Annotated walk-through: substitutions in a three-helix contact surface against ribosomal protein uS7

The target is the small ribosomal subunit protein uS7 from Buchnera aphidicola, a protein that helps organize ribosomal RNA in the small subunit. The binder is a minibinder of 89 residues.

Target sequence: MPRRRGIGHRKILSDPKFSSEMVAKLINIIMVDGKKSIAEEIVYQALTMLAKKIGKPELEVLELALENVRPTVEVKSRRVGGSTYQVPIEVRPVRRHALAMRWIVHSARKRIDKSMIIRLSNELSDAIENKGSAVKKREDVHRMAEANKAFAHYRW
Starting binder sequence: GEETPEERVKRLAVRVAMAAYIAEQAGYETEAEMRAEAKEAAELVAVEGEDPDEVIELILKAMRANKKKGGSFSPEEFIEEAKRLIREQ

A model of the two together, with the target as the first chain:
């Protein structure tokens, strides 16, 4: 009997405040130990703080930040004959969103600001201006992909 | 088996050249920034079996050679320069 495929694994419940799959994904990435209400508070307050600073709606400021962090290429490790190669690949659109959000959250957690609300708001603010550690991560990933393309036939 | 000296030169030169290429694309204005970019590039390339500090110095020397020649090294030119630098060790 074939196993049920995929019902629910692609379903992302919208968040209660903005009815947005994008915000719901961010909440899930922020969430620690299943504490969803704490993650929701962090994300909602950070977006409200950022929206006030930028002068635009919460969902718009989030999209502006993510646009500068989404990668289009990355490298994938591939093992051939006992050697490991890094091969540039195009990033699928769904994965672009996931990577950008992970990089924003990871970068925010490393910031020295007092609370996660402030850390997330400041990281998103930096990303809107095409700066900060998450944008740097995307730039590094793209440079690595380009270098692997440029050096492809020297990998022996 | 043990890696021969020439096998080491080939392996290390490609890694050093890639790191130098990455660091040059990142851009820098001061010597301190140049060293920071070389260190970050070395970490991205992750050269195994070599002293990290020695690798960073090789990258820096390759980047300086590139700068001396007008800053337009191709990947091939970076590789040949890296080979020369490694053989001089």
């Amino acid at each position: 009997m074939p196993r049920r495929r995929g019902i629910g694994h692609r379903k992302i419940l919208s968040d209660p405040k903005f009815s947005s799959e994008m915000v719901a994904k961010l909440i899930n990435i922020i969430m620690v130990d299943g504490k969803k209400s704490i993650a929701e508070e962090i994300v909602y307050q950070a977006l409200t703080m950022l929206a006030k600073k930028i002068g635009k709606p919460e969902l718009e400021v989030l999209e502006l930040a993510l646009e500068n962090v989404r990668p289009t290429v990355e490298v994938k490790s591939r093992r051939v004959g006992g050697s490991t190669y890094q091969v540039p690949i195009e990033v699928r659109p769904v994965r672009r969103h996931a990577l950008a959000m992970r990089w924003i959250v990871h970068s925010a957690r490393k910031r020295i600001d007092k609370s996660m609300i402030i850390r997330l708001s400041n990281e998103l603010s930096d990303a809107i201006e095409n700066k900060g550690s998450a944008v740097k991560k995307r730039e590094d990933v793209h440079r690595m992909a380009e270098a692997n393309k440029a050096f492809a036939h020297y990998r022996w | 088996g043990e890696e021969t000296p020439e096998e080491r030169v080939k392996r290390l030169a490609v890694r050093v050249a890639m790191a130098a290429y990455i660091a040059e694309q990142a851009g820098y204005e001061t010597e301190a920034e140049m060293r920071a970019e070389a260190k970050e590039a070395a970490e991205l390339v992750a050269v195994e079996g070599e002293d990290p500090d020695e690798v960073i110095e090789l990258i820096l020397k390759a980047m300086r050679a590139n700068k001396k020649k007008g800053g337009s090294f191709s990947p091939e030119e970076f590789i040949e320069e890296a080979k020369r630098l490694i053989r001089e060790q």

Every structure and every ranking below is computed; none of it is measured, so "better" and "worse" describe predictions, not observed binding.

The site is mostly one face of a target helix, with K136 and D140 toward one end and A147, N148, A150 and F151 toward the other, followed by a loop carrying Y154. Three binder helices meet it. On helix 1, V14 packs against the target's Y154, A17 against F151, M18 against A147, N148 and F151, Y21 against A147, A150 and F151, and I22 against A147. On helix 2, E40 forms a salt bridge with the target's K136 but also sits close to D140, which has the same charge, while L44 rests on D140. On helix 4, P75 packs on F151, I79 on F151 and Y154, and E76 hydrogen-bonds to Y154 and packs on it.

Trial 1 combines R15E and P75M. The pair is predicted to be severely damaging, ranking far worse than the starting design, which remains the best design so far. R15, on helix 1, has no steady target contact, and the substitution reverses its charge. P75 packs on the target's F151, and the model gives no reliable placement for its replacement. Losing proline's rigid shape may be part of the problem, but the trial cannot separate the two substitutions.

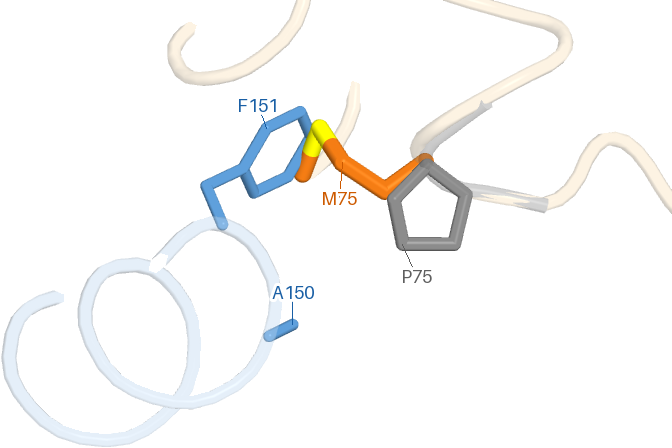
P75M near the target's A150 and F151, laid onto the earlier design's pose, with the old side chain gray, the new one orange and the target's residues blue. In every panel, a dashed line is a polar contact in that particular model; some don't hold up in repeat predictions, and the text doesn't count them.

Trial 2 tries Y21L + A26N, both on helix 1. It ranks worse, so neither is kept. Y21 lays an aromatic ring against the target's A147, A150 and F151; leucine is smaller and has no ring, which plausibly weakens that packing. A26 only grazes the target's R143 beforehand. Neither new side chain has a trustworthy modelled position, and the shares of the loss stay unknown.

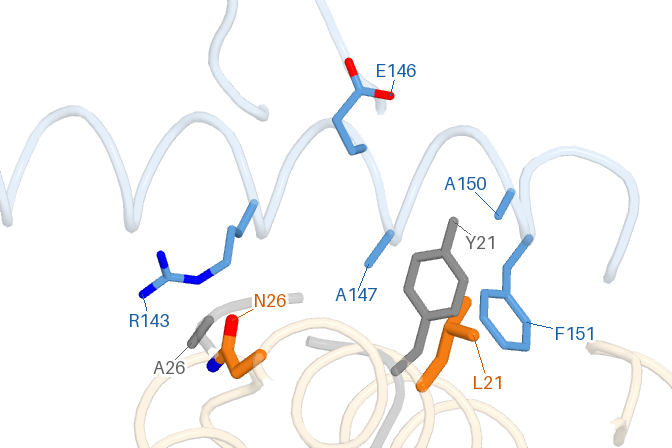
Y21L + A26N, with the target's R143, E146, A147, A150 and F151.

Trial 3 pairs Q25Y on helix 1 with I79M on helix 4. Together they are predicted to be tolerated, ranking about level with the best design so far, which is left unchanged. Y25 now packs on the target's R143, where Q25 makes only slight contact with R143 and E146. M79 keeps the contacts of I79 with F151 and Y154, probably because both side chains are nonpolar. Meanwhile E76 loses its hydrogen bond to Y154 and its packing there.

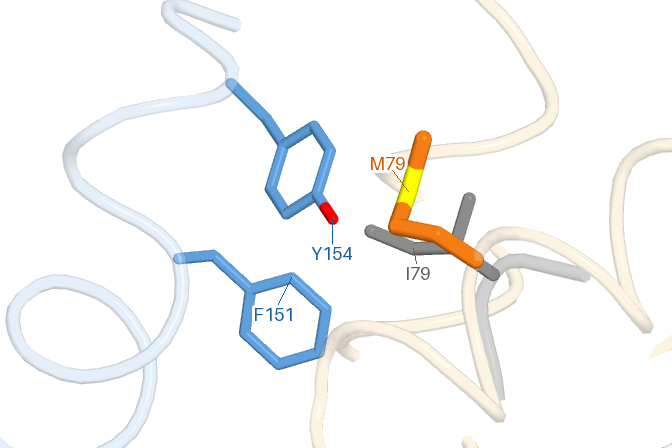
I79M beside the target's F151 and Y154.

Trial 4 joins Q25D to E40Y. This ranks worse, and the best design so far stands. E40 starts with mixed surroundings on helix 2: an attractive partner in the target's K136 and a repulsive neighbor in D140. Tyrosine removes the charge, so it cannot keep the salt bridge, a likely cost. Q25D adds a negative charge on helix 1, near both R143 and E146. Neither replacement is confidently placed, so the loss belongs to the pair.

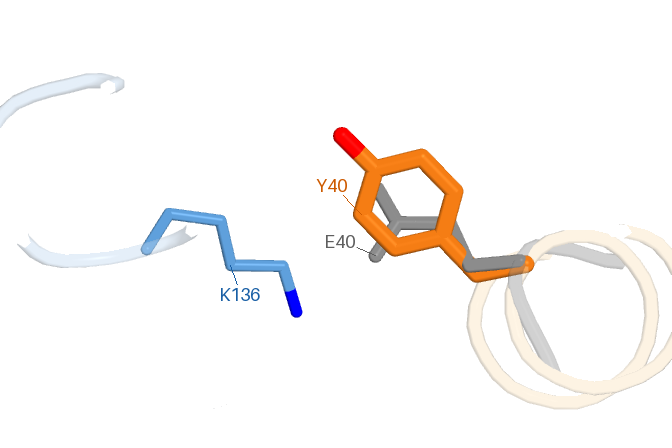
E40Y and the target's K136.

Trial 5 brings in I22R + P75A. The prediction is damaging: the design ranks worse and both substitutions are dropped. I22 packs a nonpolar side chain on the target's A147, and arginine puts a long, charged one in its place, which probably suits that contact poorly. At position 75, alanine is smaller than proline and lacks its ring. No dependable pose shows where either new residue goes, and the effects remain entangled.

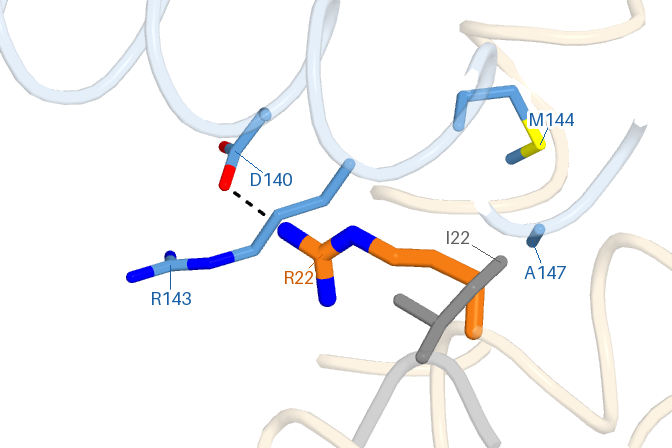
I22R with the target's D140, R143, M144 and A147.

Trial 6 returns to Y21L, now with E76D. It too ranks worse, and the best design so far does not change. The ring of Y21 is again given up opposite A147, A150 and F151. E76D keeps the negative charge but shortens the side chain, which may put the target's Y154 out of easy reach. The model places neither replacement with confidence, and Y21L could account for much of the loss.

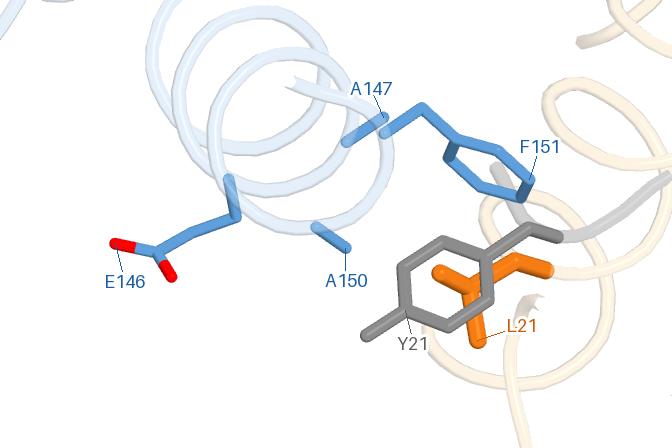
Y21L with the target's E146, A147, A150 and F151.

Trial 7 makes a single substitution, R15K. It is predicted to be neutral, about equal to the best design so far, and is not carried forward. Neither R15 nor K15 holds a steady contact with the target, and both are positively charged, so a small effect is unsurprising.

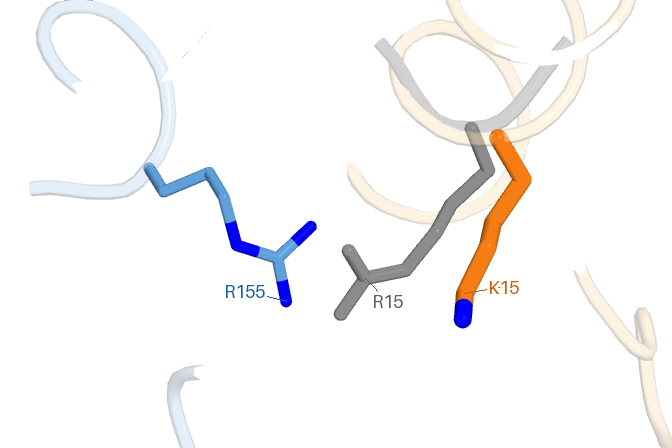
R15K and the target's R155.

Trial 8 sets Y21L beside P75V. The result ranks worse, and the best design so far keeps Y21 and P75. Both positions face the target's F151, with Y21 also covering A147 and A150. Valine is nonpolar like proline, yet it lacks the ring that makes proline rigid; together with the lost tyrosine ring, this may leave F151 less well covered. The new contacts cannot be read reliably.

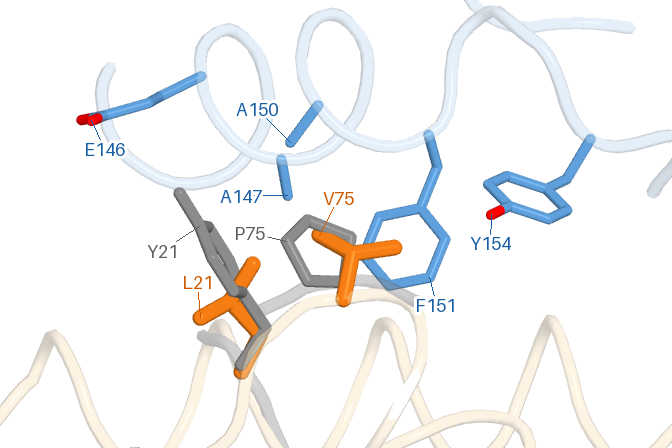
Y21L + P75V with the target's E146, A147, A150, F151 and Y154.

Trial 9 combines R15Q with L44H. The pair is predicted to be advantageous and becomes the best design so far, so Q15 and H44 are carried forward. Q15, like R15, has no steady contact. On helix 2, L44 packs on the target's D140, whereas H44 packs on M144. Elsewhere, I22 gains packing on M144 and A26 on R143. These added contacts may contribute, but nothing here shows which substitution brings the gain.

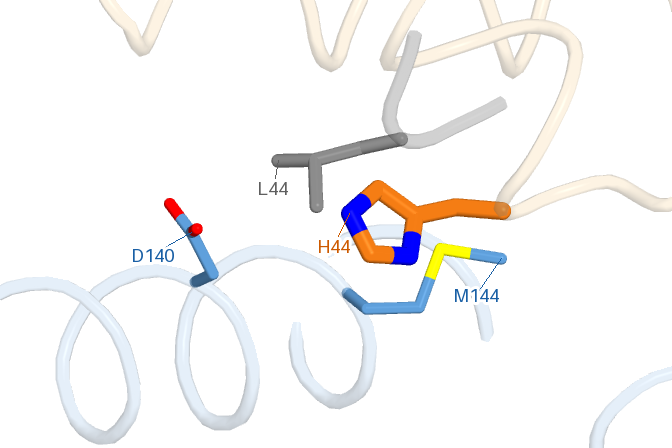
L44H between the target's D140 and M144.

Trial 10 puts M18W on helix 1 together with P75Y on helix 4. It ranks far worse, and both are discarded. In the current best design, M18 packs on the target's A147, N148, F151 and W156, a crowded spot where a flexible side chain fits. Tryptophan is bulkier and more rigid, so it may not be accommodated. P75Y also replaces a compact residue with a large ring. The model settles on no firm pose, and the blame cannot be divided.

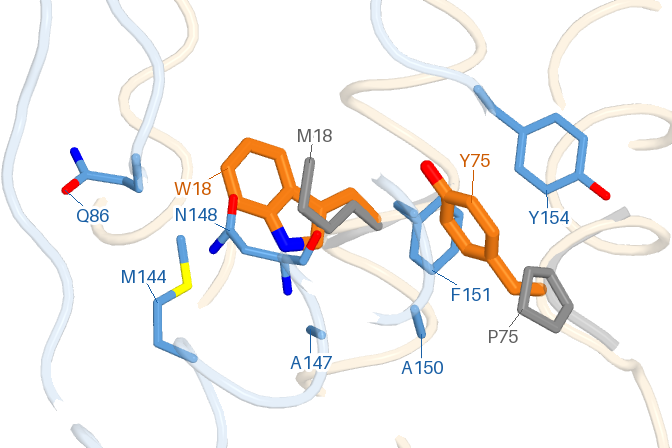
M18W + P75Y laid onto the earlier design's pose, with the target's Q86, M144, A147, N148, A150, F151 and Y154.

Trial 11 tests E29K + E40N. It ranks better than the best design so far and replaces it, carrying K29 and N40 forward. E29 lies in a loop without steady target contact, and K29 makes none either. E40 is now listed only as a like charge near the target's D140. Asparagine is neutral and close in size to glutamate, so relief of that repulsion is a reasonable explanation, though E29K may also contribute.

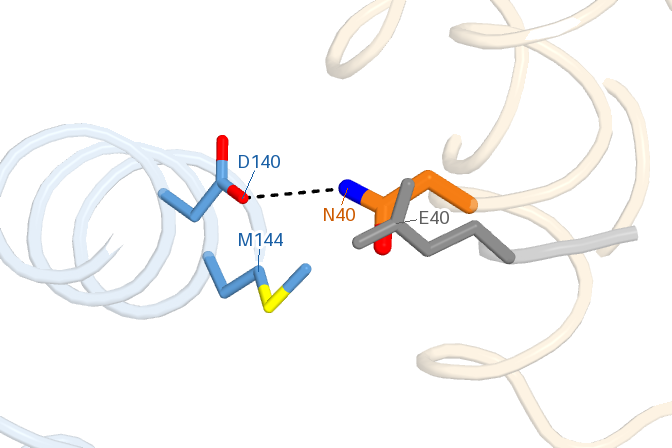
E40N with the target's D140 and M144.

Trial 12 is a single substitution, H44L, which restores the original residue. It is predicted to be advantageous, and L44 joins Q15, K29 and N40 in the best design so far. H44 packs on the target's M144; L44 goes back to D140, and Q25 loses its packing on R143. These contacts do not explain the gain. The result does show that histidine is not favored here once the other substitutions are present, so the gain in trial 9 should not be credited to L44H.

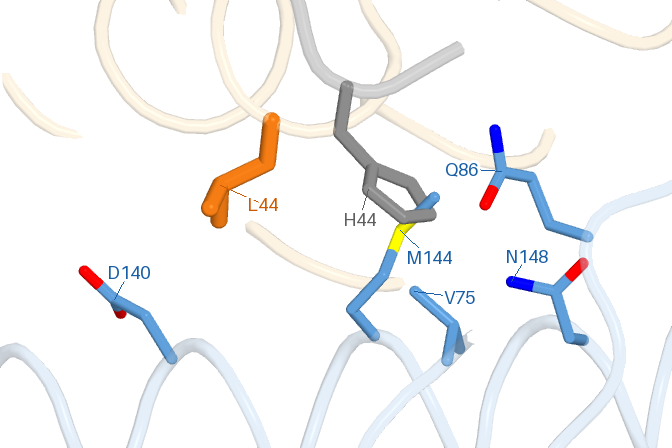
H44L with the target's V75, Q86, D140, M144 and N148.

Trial 13 places two acids side by side on helix 1, Q25D + A26D. This ranks far worse, and the best design so far is retained. Before, Q25 touches the target's R143 lightly and A26 packs on it. Afterward the binder takes up a different pose, in which D26 packs on H106 and forms a salt bridge with R109, while D25 just brushes H106. The new negative charges may favor this basic patch over the original site.

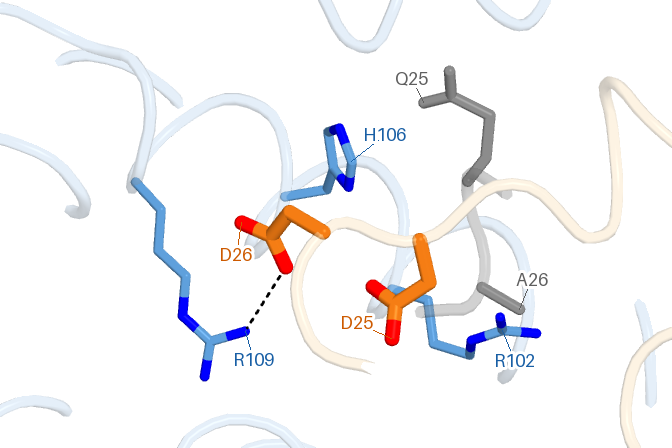
Q25D + A26D with the target's R102, H106 and R109, the old binder laid onto the new pose.

Trial 14 examines Q15R alone. It is predicted to be tolerated, with a ranking about the same, so Q15 stays. Q15 has only slight contact with the target's W156, while R15 packs on it. The added contact brings no predicted gain, perhaps because this position lies at the margin of the interface.

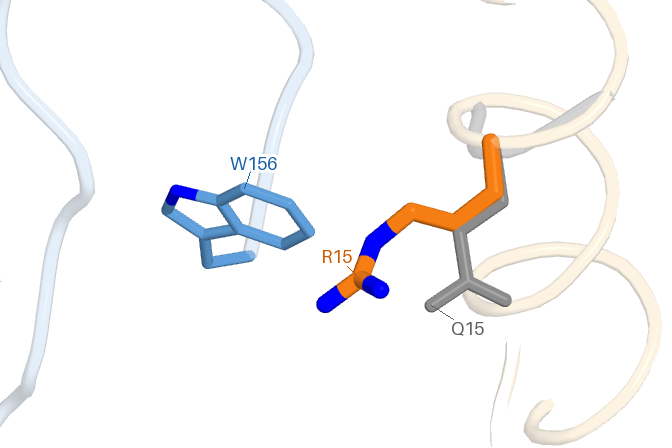
Q15R beside the target's W156.

Trial 15 keeps that Q15R and adds R11L. The pair is predicted to be strongly damaging, far below the best design so far, which is unchanged. Since Q15R alone is tolerated, R11L is the probable source, either by itself or in combination. R11 packs on the target's W156; L11 still does, and adds R155. The local contacts therefore do not explain the drop, though N40 loses its hydrogen bond to D140 on helix 2.

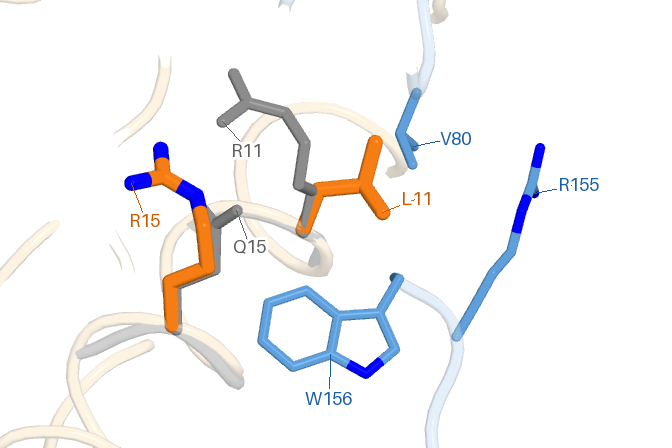
R11L + Q15R with the target's V80, R155 and W156, the old binder laid onto the new pose.

The overall best is the design from trial 12, which differs from the start by R15Q, E29K and E40N. It ranks far better than the start, and its modelled interface is confident.

Final binder sequence: GEETPEERVKRLAVQVAMAAYIAEQAGYKTEAEMRAEAKNAAELVAVEGEDPDEVIELILKAMRANKKKGGSFSPEEFIEEAKRLIREQ

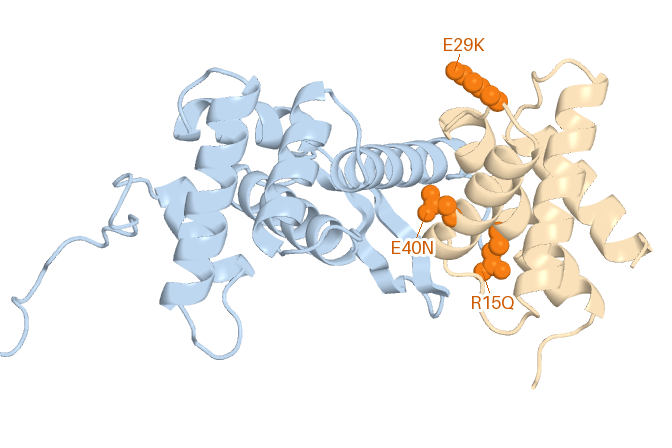
The whole final complex, with the target pale blue, the binder pale orange and the side chains that differ from the start shown as orange spheres.

For this target, the predictions favor a nonpolar and aromatic core on helices 1 and 4. Y21 should keep its ring over A147, A150 and F151: leucine ranks worse in all three pairings, though never alone. M18 is best left flexible and nonpolar, and I22 nonpolar, with the caution that each was tested only beside a change at P75. P75 itself is best kept, since four different replacements all appear in losing pairs. At I79, methionine seems acceptable. V14 and A17 complete the core but are untested.

Around that core, polarity matters. Near D140, neutral N40 looks preferable to glutamate or tyrosine, while E37 supplies a salt bridge to K136. L44 is favored over histidine in the final setting. R11 is worth keeping against W156, while position 15 accepts glutamine, arginine or lysine. The predictions advise against paired acids at 25 and 26, which accompany a move to another site, and against bulky or charged replacements in the core.